A nanobody against a Paenibacillus CBS domain protein

The starting design was a nanobody of 112 residues, seated against a CBS domain-containing protein from Paenibacillus with all three CDRs and part of its framework facing the target. The structures and binding outcomes described here all came from computer prediction, and none was measured. Residues are numbered sequentially along each chain, not by an antibody scheme.

Target sequence: MQIIEVMTRQVQTCQTSDPVEKAAKIMEQGNVGAVPIVDQAGRLTGIMTDRDIVLRGVAKNKDLRMTTCEELMTGEVKCCEPHTEIHEAANMLAQHQIRRLPVVDNQGRLVGICAIGDLAVRDIYINESGEALNQISKGSGTIQ

Starting nanobody sequence: EVQLVESGGGLVQAGGSLRLSCVASGITISDSMMAWYRQPPGNERDWVATIVYDSIYYADSVKGRFTVSRDNAKNTLYLQMNSLEPEDTATYYCWDQDNKIWGQGTLVTVSS

Predicted starting complex, target first:
């Protein structure tokens, strides 16, 4: 099973030049702790975390309306491609201790995001479908 | 109603070629994220190829032999299959990411 099958395609993002306050509003409205940061071409350039905002913004007395996402964001972002196998993606989330994995195309453009909950629900569904194989997880194999 | 309908399958000799079509209705495929899968007889569904924007990915087993394309005017996704091998025998499905739907499939049989 590939990450494109479980990822969310419509992802709220900020651009590098956007104020950090915009990222904070996205976090609040979406109940998420991280917001992908893209350039004008839609390429993933960083990620803004709630920890970044607290530690680099609020703690440093920065005005979040005037400070750009580029200034506070985490620039080295772990990501994967649409055809990445979900177990490989789960290993990446665990290895890097992150809850959300951006999905990029071969040009680095953000095409989706996969949360750890998306993988966990799919795992639980696959296990439960092992009990209810008549639910017809056609094309899904059992993990034996 | 959203539907995907595959066609173009059939019996072909090893080394031959086929072009599969996936006609979409109820969605516009021009910006869709779509994929081809195949299910060999008695086996699980295997990934074949994925198209996301202008990025196309292929499974190693088909790379160099299969080509994915779109015809936006016909709202159709294609899979051109060249240099077919008996191991390519399967029911081929197209899939749409936005709606999480499958077509009904088209059978390809490659004889030696």
């Amino acid at each position: 099973m590939q990450i494109i099958e479980v990822m969310t395609r419509q992802v709220q993002t900020c651009q590098t030049s956007d104020p950090v306050e915009k990222a904070a509003k996205i976090m609040e409205q979406g109940n998420v702790g991280a917001v992908p940061i893209v350039d004008q071409a839609g390429r993933l350039t960083g990620i803004m975390t709630d920890r970044d905002i607290v530690l680099r913004g609020v703690a440093k007395n920065k005005d979040l309306r005037m400070t750009t996402c580029e200034e506070l964001m985490t620039g080295e972002v772990k990501c994967c491609e649409p055809h990445t196998e979900i177990h490989e993606a789960a290993n990446m989330l665990a290895q890097h201790q992150i809850r959300r994995l951006p999905v990029v195309d071969n040009q680095g453009r953000l095409v989706g995001i996969c949360a750890i909950g998306d993988l966990a629900v799919r795992d639980i569904y696959i296990n439960e479908s092992g009990e209810a194989l008549n639910q017809i997880s056609k094309g899904s194999g059992t993990i034996q | 109603e959203v539907q995907l309908v595959e066609s173009g399958g059939g019996l072909v000799q090893a080394g031959g070629s086929l072009r599969l079509s996936c006609v979409a209705s109820g969605i516009t495929i021009s910006d869709s994220m779509m994929a081809w899968y195949r299910q060999p007889p008695g086996n699980e569904r295997d990934w074949v190829a994925t198209i996301v924007y202008d990025s196309i990915y292929y499974a190693d087993s088909v790379k160099g032999r299969f080509t994915v394309s779109r015809d936006n005017a016909k709202n159709t996704l294609y899979l051109q299959m060249n240099s077919l091998e008996p191991e390519d025998t399967a029911t081929y499905y197209c899939w749409d990411q936005d709606n999480k739907i499958w077509g009904q499939g088209t059978l390809v049989t490659v004889s030696s």

One side of the site was the target's N-terminal stretch. Binder Trp95 in CDR3 lay against its helical Ile4 and Glu5, and framework Tyr37 hydrogen-bonded to Glu5. Binder Gln97 reached the backbone of target Ile4 and Met7, while Asp98 formed a salt bridge with target Arg9. In CDR1, Asp31 hydrogen-bonded through its backbone to that arginine, and Met33 nestled among target Met7, Arg9 and Val111.

CDR2 covered the other side. Binder Val52 and Tyr53 rested on target Val111, Asp54 and Ser55 met the loop running from target Asp105 to Arg109, and Tyr57 lay over target Pro82 and His83. Framework Trp47 touched target His83 and hydrogen-bonded to Gln2. Each candidate was a mutation of the incumbent, the best design up to that point, and was compared with it.

The first candidate, Y57I in CDR2, reduced predicted binding. The tyrosine had covered target Pro82 and His83 and hydrogen-bonded to the backbone of Asn106, whereas isoleucine kept only the proline. Binder Ser55 picked up a hydrogen bond to target Arg109, but Met33 lost Met7, Val52 lost Pro82, and Trp47 lost its bond to Gln2. A short aliphatic side chain probably could not span the two target loops.

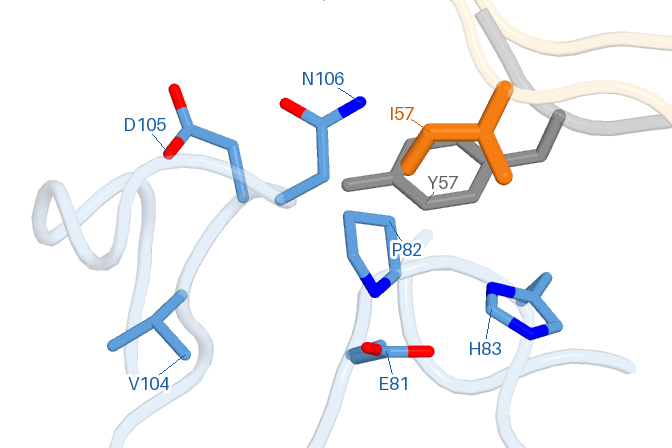
Y57I near target Pro82, His83 and Asn106, with the old side chain in gray, the new one in orange and target residues in blue. Only one of the repeated predictions is pictured each time, with dashes for its possible hydrogen bonds; only those that persist from model to model count as bonds in the text.

W95R, in CDR3, brought a large predicted loss. The binder's indole had lain against target Ile4 and Glu5, and with arginine there the nanobody could no longer be placed reliably. Arginine can in principle pair with a glutamate, but that apparently did not make up for a broad, rigid ring against the helix.

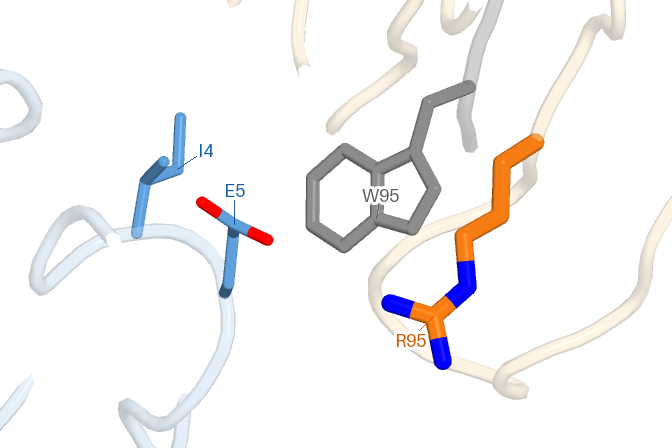
W95R beside target Ile4 and Glu5.

S55D scored below the incumbent. The CDR2 serine had sat against target Asp105 and hydrogen-bonded to Asn106, while the mutant's placement was too uncertain to read contacts from. Aspartate adds bulk and a negative charge next to both target Asp105 and the binder's own Asp54, and either could have been unfavorable.

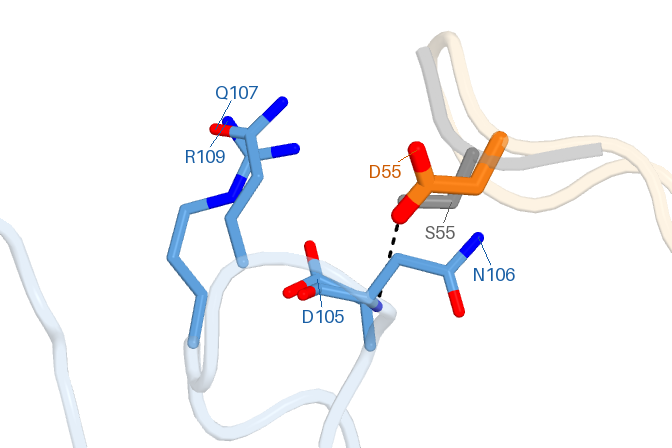
S55D with target Asp105, Asn106, Gln107 and Arg109.

Next door, D54T also lowered predicted affinity. Binder Asp54 had been uncomfortably near the like charge of target Asp105, but it had a salt bridge to Arg109 and a hydrogen bond to Gln107. Threonine removed the repulsion and kept only a hydrogen bond to Arg109. The carboxylate's favorable contacts seem to have outweighed its awkward neighbor.

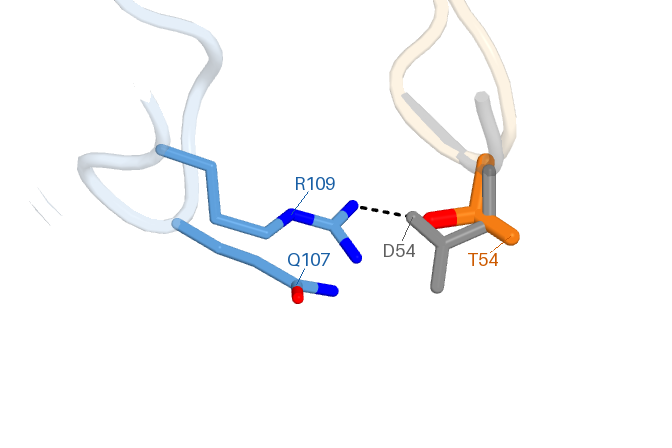
D54T with target Gln107 and Arg109.

With W95L, predicted binding fell far below the incumbent's. Leucine kept the position hydrophobic, yet no dependable binding mode replaced the one in which tryptophan covered target Ile4 and Glu5. Taken with the arginine result, this suggested that the size and flat shape of the indole mattered, beyond simple greasiness.

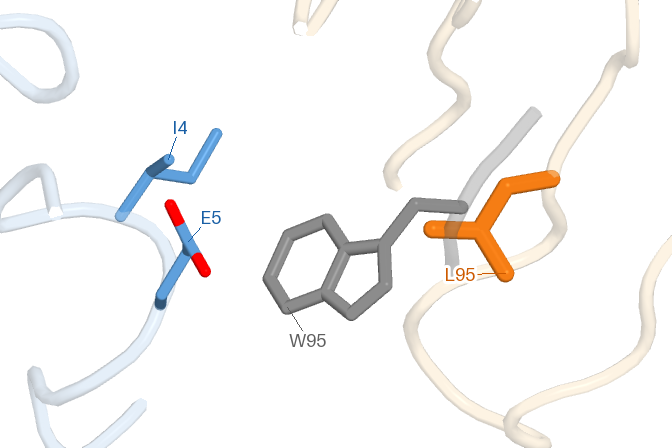
W95L beside target Ile4 and Glu5.

D54S was predicted to diminish binding greatly. Like threonine, serine gave up the charge that had paired with target Arg109, and this time the whole docking arrangement became doubtful. Both results pointed to the value of the aspartate, although the contacts did not explain why serine fared so much worse.

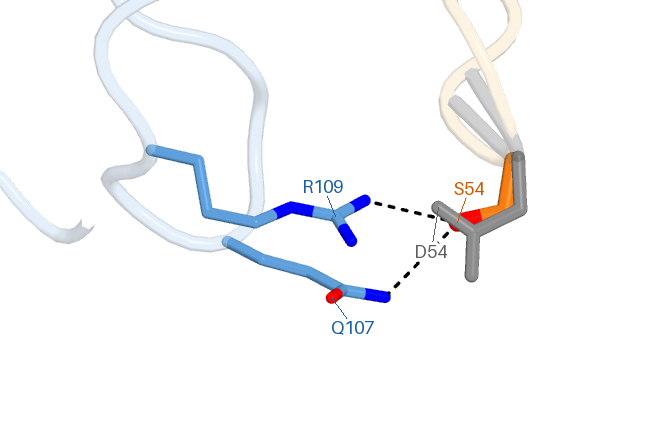
D54S with target Gln107 and Arg109.

Y53R, also in CDR2, scored far below the incumbent. The tyrosine had leaned on Val111 in a target strand, and the arginine variant had no trustworthy placement. I read this as a poor exchange of an aromatic face for a flexible cation, on a nonpolar spot with target Arg9 and Arg109 in the vicinity.

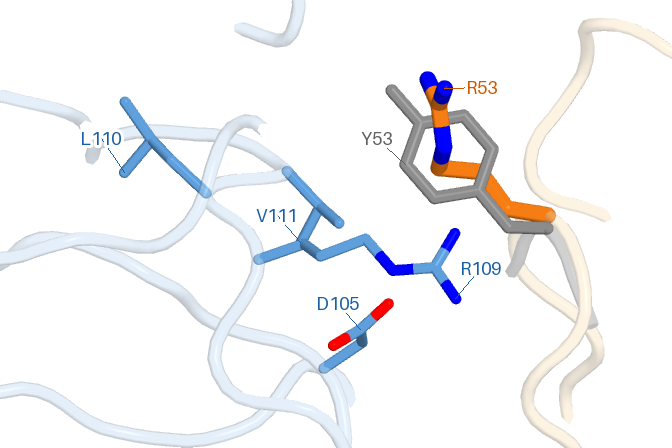
Y53R laid onto the earlier design's pose, near target Asp105, Arg109, Leu110 and Val111.

In CDR1, M33W caused a steep drop in predicted affinity. Methionine had fitted among target Met7, Arg9 and Val111, and with tryptophan the prediction failed to settle on a convincing complex. A flexible chain can follow the contours of such a site, while a rigid double ring may simply have been too large.

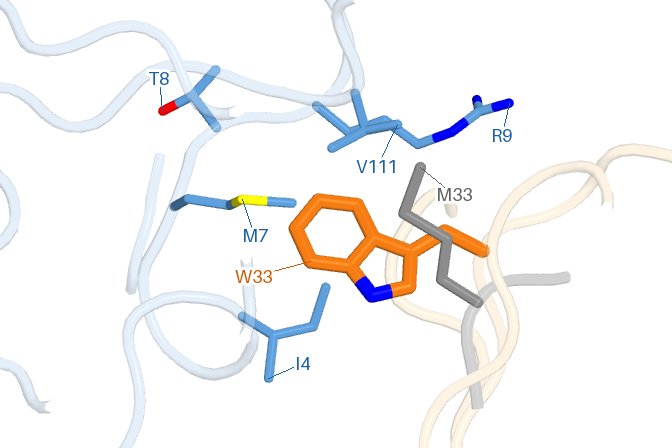
M33W among target Ile4, Met7, Thr8, Arg9 and Val111.

Predicted binding was sharply reduced by S55N. Asparagine can hydrogen-bond, as the serine had done with target Asn106, but the nanobody's position became uncertain. Since the amide is neutral, charge repulsion could not be the general explanation at this position, and limited room beside the target loop looked more likely.

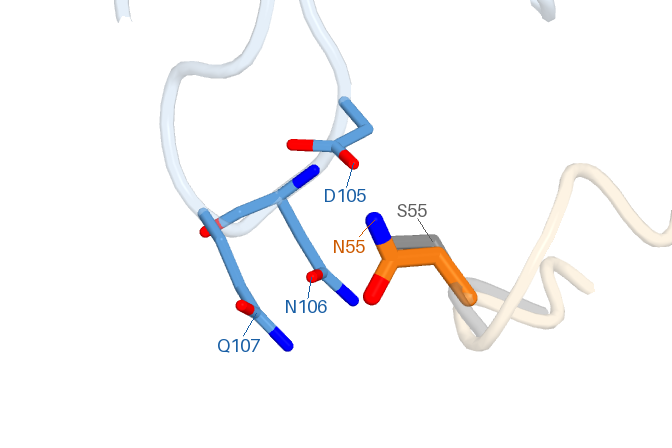
S55N laid onto the earlier design's pose, near target Asp105, Asn106 and Gln107.

M33Q gave a large predicted loss. Glutamine is close to methionine in length and flexibility, but it yielded no reliable pose, probably because a polar amide is poorly suited to lying between target Met7 and Val111. Together, the substitutions at binder position 33 suggested a need for both modest size and nonpolar character.

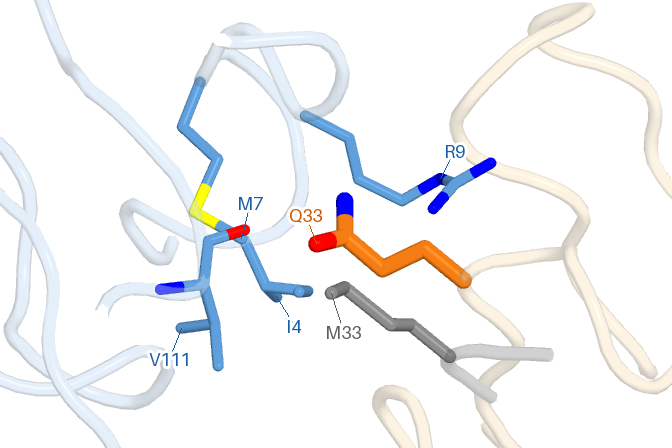
M33Q among target Ile4, Met7, Arg9 and Val111.

For S55V, predicted affinity was lower than the incumbent's. Valine has no hydroxyl to offer target Asn106 and is branched close to the backbone, and again the pose was ill defined. Acidic, neutral polar and hydrophobic replacements had now all lost ground. Each was bigger than serine, which fits a cramped position, though size does not explain why asparagine cost the most.

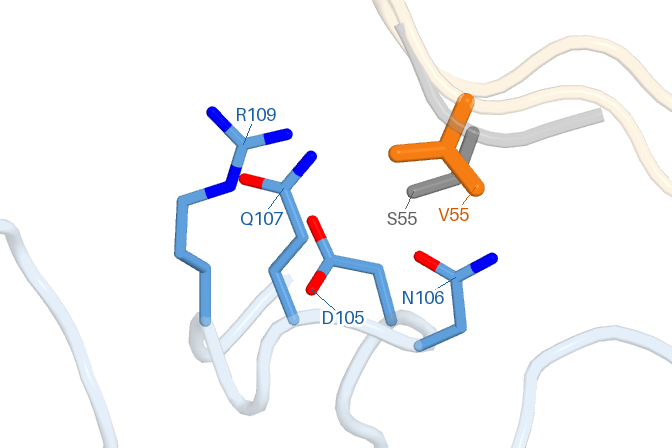
S55V with target Asp105, Asn106, Gln107 and Arg109.

K100V, in CDR3, scored below the incumbent. The lysine had only grazed target Glu5 and Met7, and valine made no persistent contact with the target. A new salt bridge from framework Arg45 to target Glu5 did not compensate. The lysine may have helped through a loose attraction to Glu5 or by shaping CDR3, but its sparse contacts left the cause open.

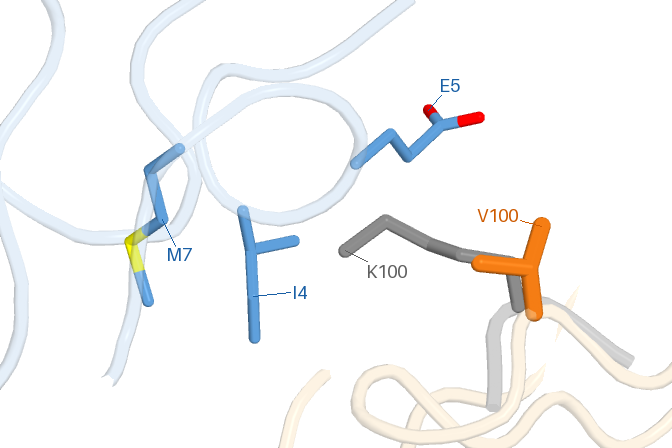
K100V near target Ile4, Glu5 and Met7.

K100F likewise reduced predicted binding. A larger hydrophobic group might have made more of the lysine's glancing contact with target Met7, but the complex could not be modelled with any assurance. Both replacements removed a positive charge near target Glu5, which remains a plausible but unproven common cause.

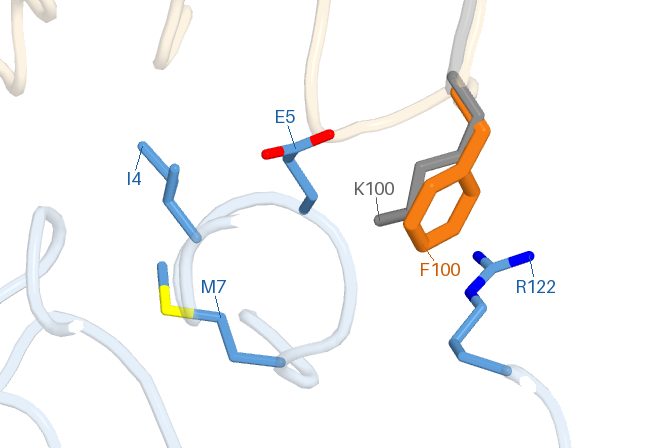
K100F near target Ile4, Glu5, Met7 and Arg122.

Y57W improved predicted binding and became the incumbent. Tryptophan retained the tyrosine's contacts with target Pro82 and His83, spread onto Glu81, Asp105 and Asn106, and hydrogen-bonded to Glu81 and Asn106. Nearby, binder Ser55 came to rest against Asn106 and shifted its hydrogen bond to that residue's backbone. The larger ring seems to have bridged the two target loops more fully, the opposite of what isoleucine had done.

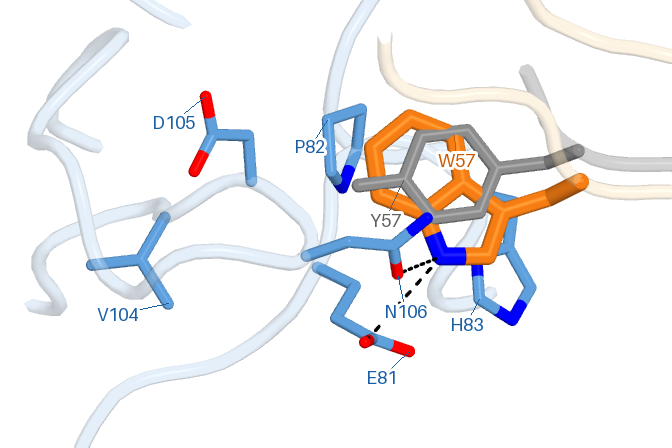
Y57W with target Glu81, Pro82, His83, Val104, Asp105 and Asn106.

Q97K, made in CDR3 on the Trp57 background, produced a predicted gain and was carried forward too. Lysine preserved the glutamine's hydrogen bonds to the backbone of target Ile4 and Met7 and its contact with Ile4, and it added packing against Met7. Binder Trp47 lost its hydrogen bond to target Gln2. An ammonium group is a good partner for exposed carbonyls at the end of a helix, and that, with the longer aliphatic stem, may account for the gain.

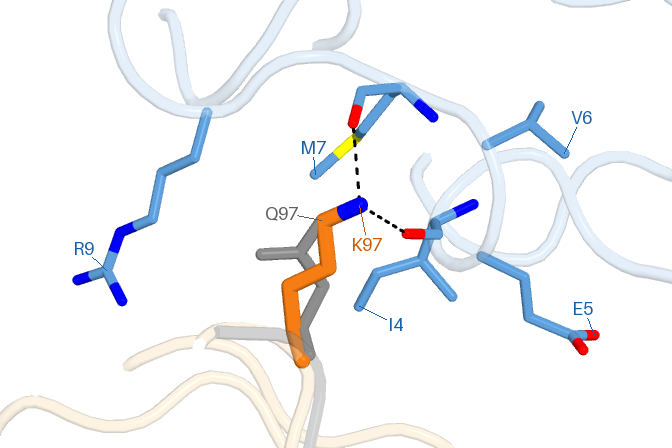
Q97K with target Ile4, Glu5, Val6, Met7 and Arg9.

W57Y restored the original tyrosine while keeping Lys97, and predicted affinity was lower. Tyrosine touched target Glu81, Pro82 and His83 and bonded to the Asn106 backbone, but it lacked the indole's hydrogen bond to Glu81 and its packing against Asp105 and Asn106. A new contact between binder Thr50 and target Ile4 did not offset this. Tryptophan was thus favored with either glutamine or lysine at position 97, and it stayed.

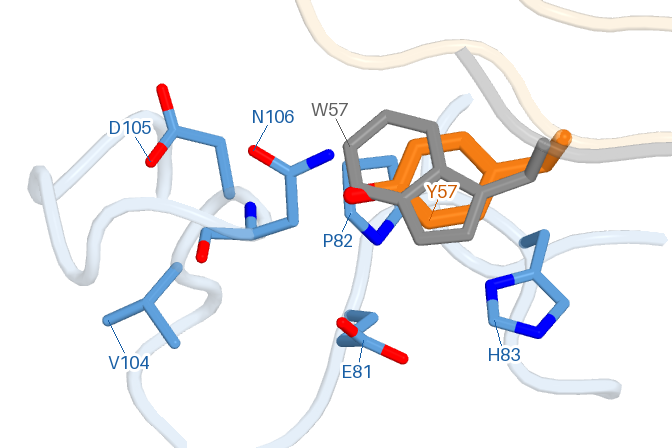
W57Y with target Glu81, Pro82, His83, Val104, Asp105 and Asn106.

The best design of the run was therefore Y57W/Q97K, whose predicted binding was far above that of the start. Its modelled interface was only moderately confident, so individual contacts deserve some caution. It kept most of the original ones and also showed a hydrogen bond from binder Tyr53 to target Arg9.

Final nanobody sequence: EVQLVESGGGLVQAGGSLRLSCVASGITISDSMMAWYRQPPGNERDWVATIVYDSIWYADSVKGRFTVSRDNAKNTLYLQMNSLEPEDTATYYCWDKDNKIWGQGTLVTVSS

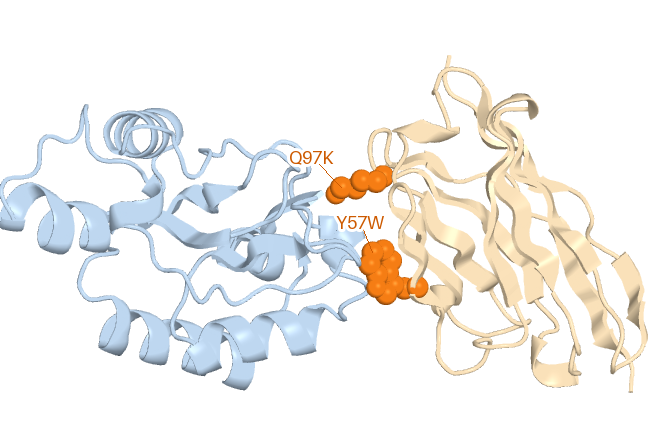
The whole final complex, with the target in pale blue, the binder in pale orange and the Y57W/Q97K side chains as orange spheres.

For this target, the predictions favor a binder with a broad aromatic ring on each side of the site: Trp95 against target Ile4 and Glu5, and Trp57 spanning the target's Glu81 to His83 and Asp105 to Asn106 loops. Between them, they favor a slim nonpolar Met33 against target Met7 and Val111, with aromatic Tyr53 on the same valine. The preferred polar partners are Lys97 for the backbone of target Ile4 and Met7, Asp54 for target Arg109 and Gln107, and a small Ser55 beside target Asn106. Binder Tyr37 and Asp98 kept their bonds to target Glu5 and Arg9, but were never varied.

The predictions argue against replacing either tryptophan with an aliphatic residue, putting arginine at binder position 53 or 95, making position 33 bulky or polar, enlarging position 55, neutralizing Asp54, or trading Lys100 for a hydrophobic residue. Both predicted gains came from side chains that kept the existing target partners and reached a little further.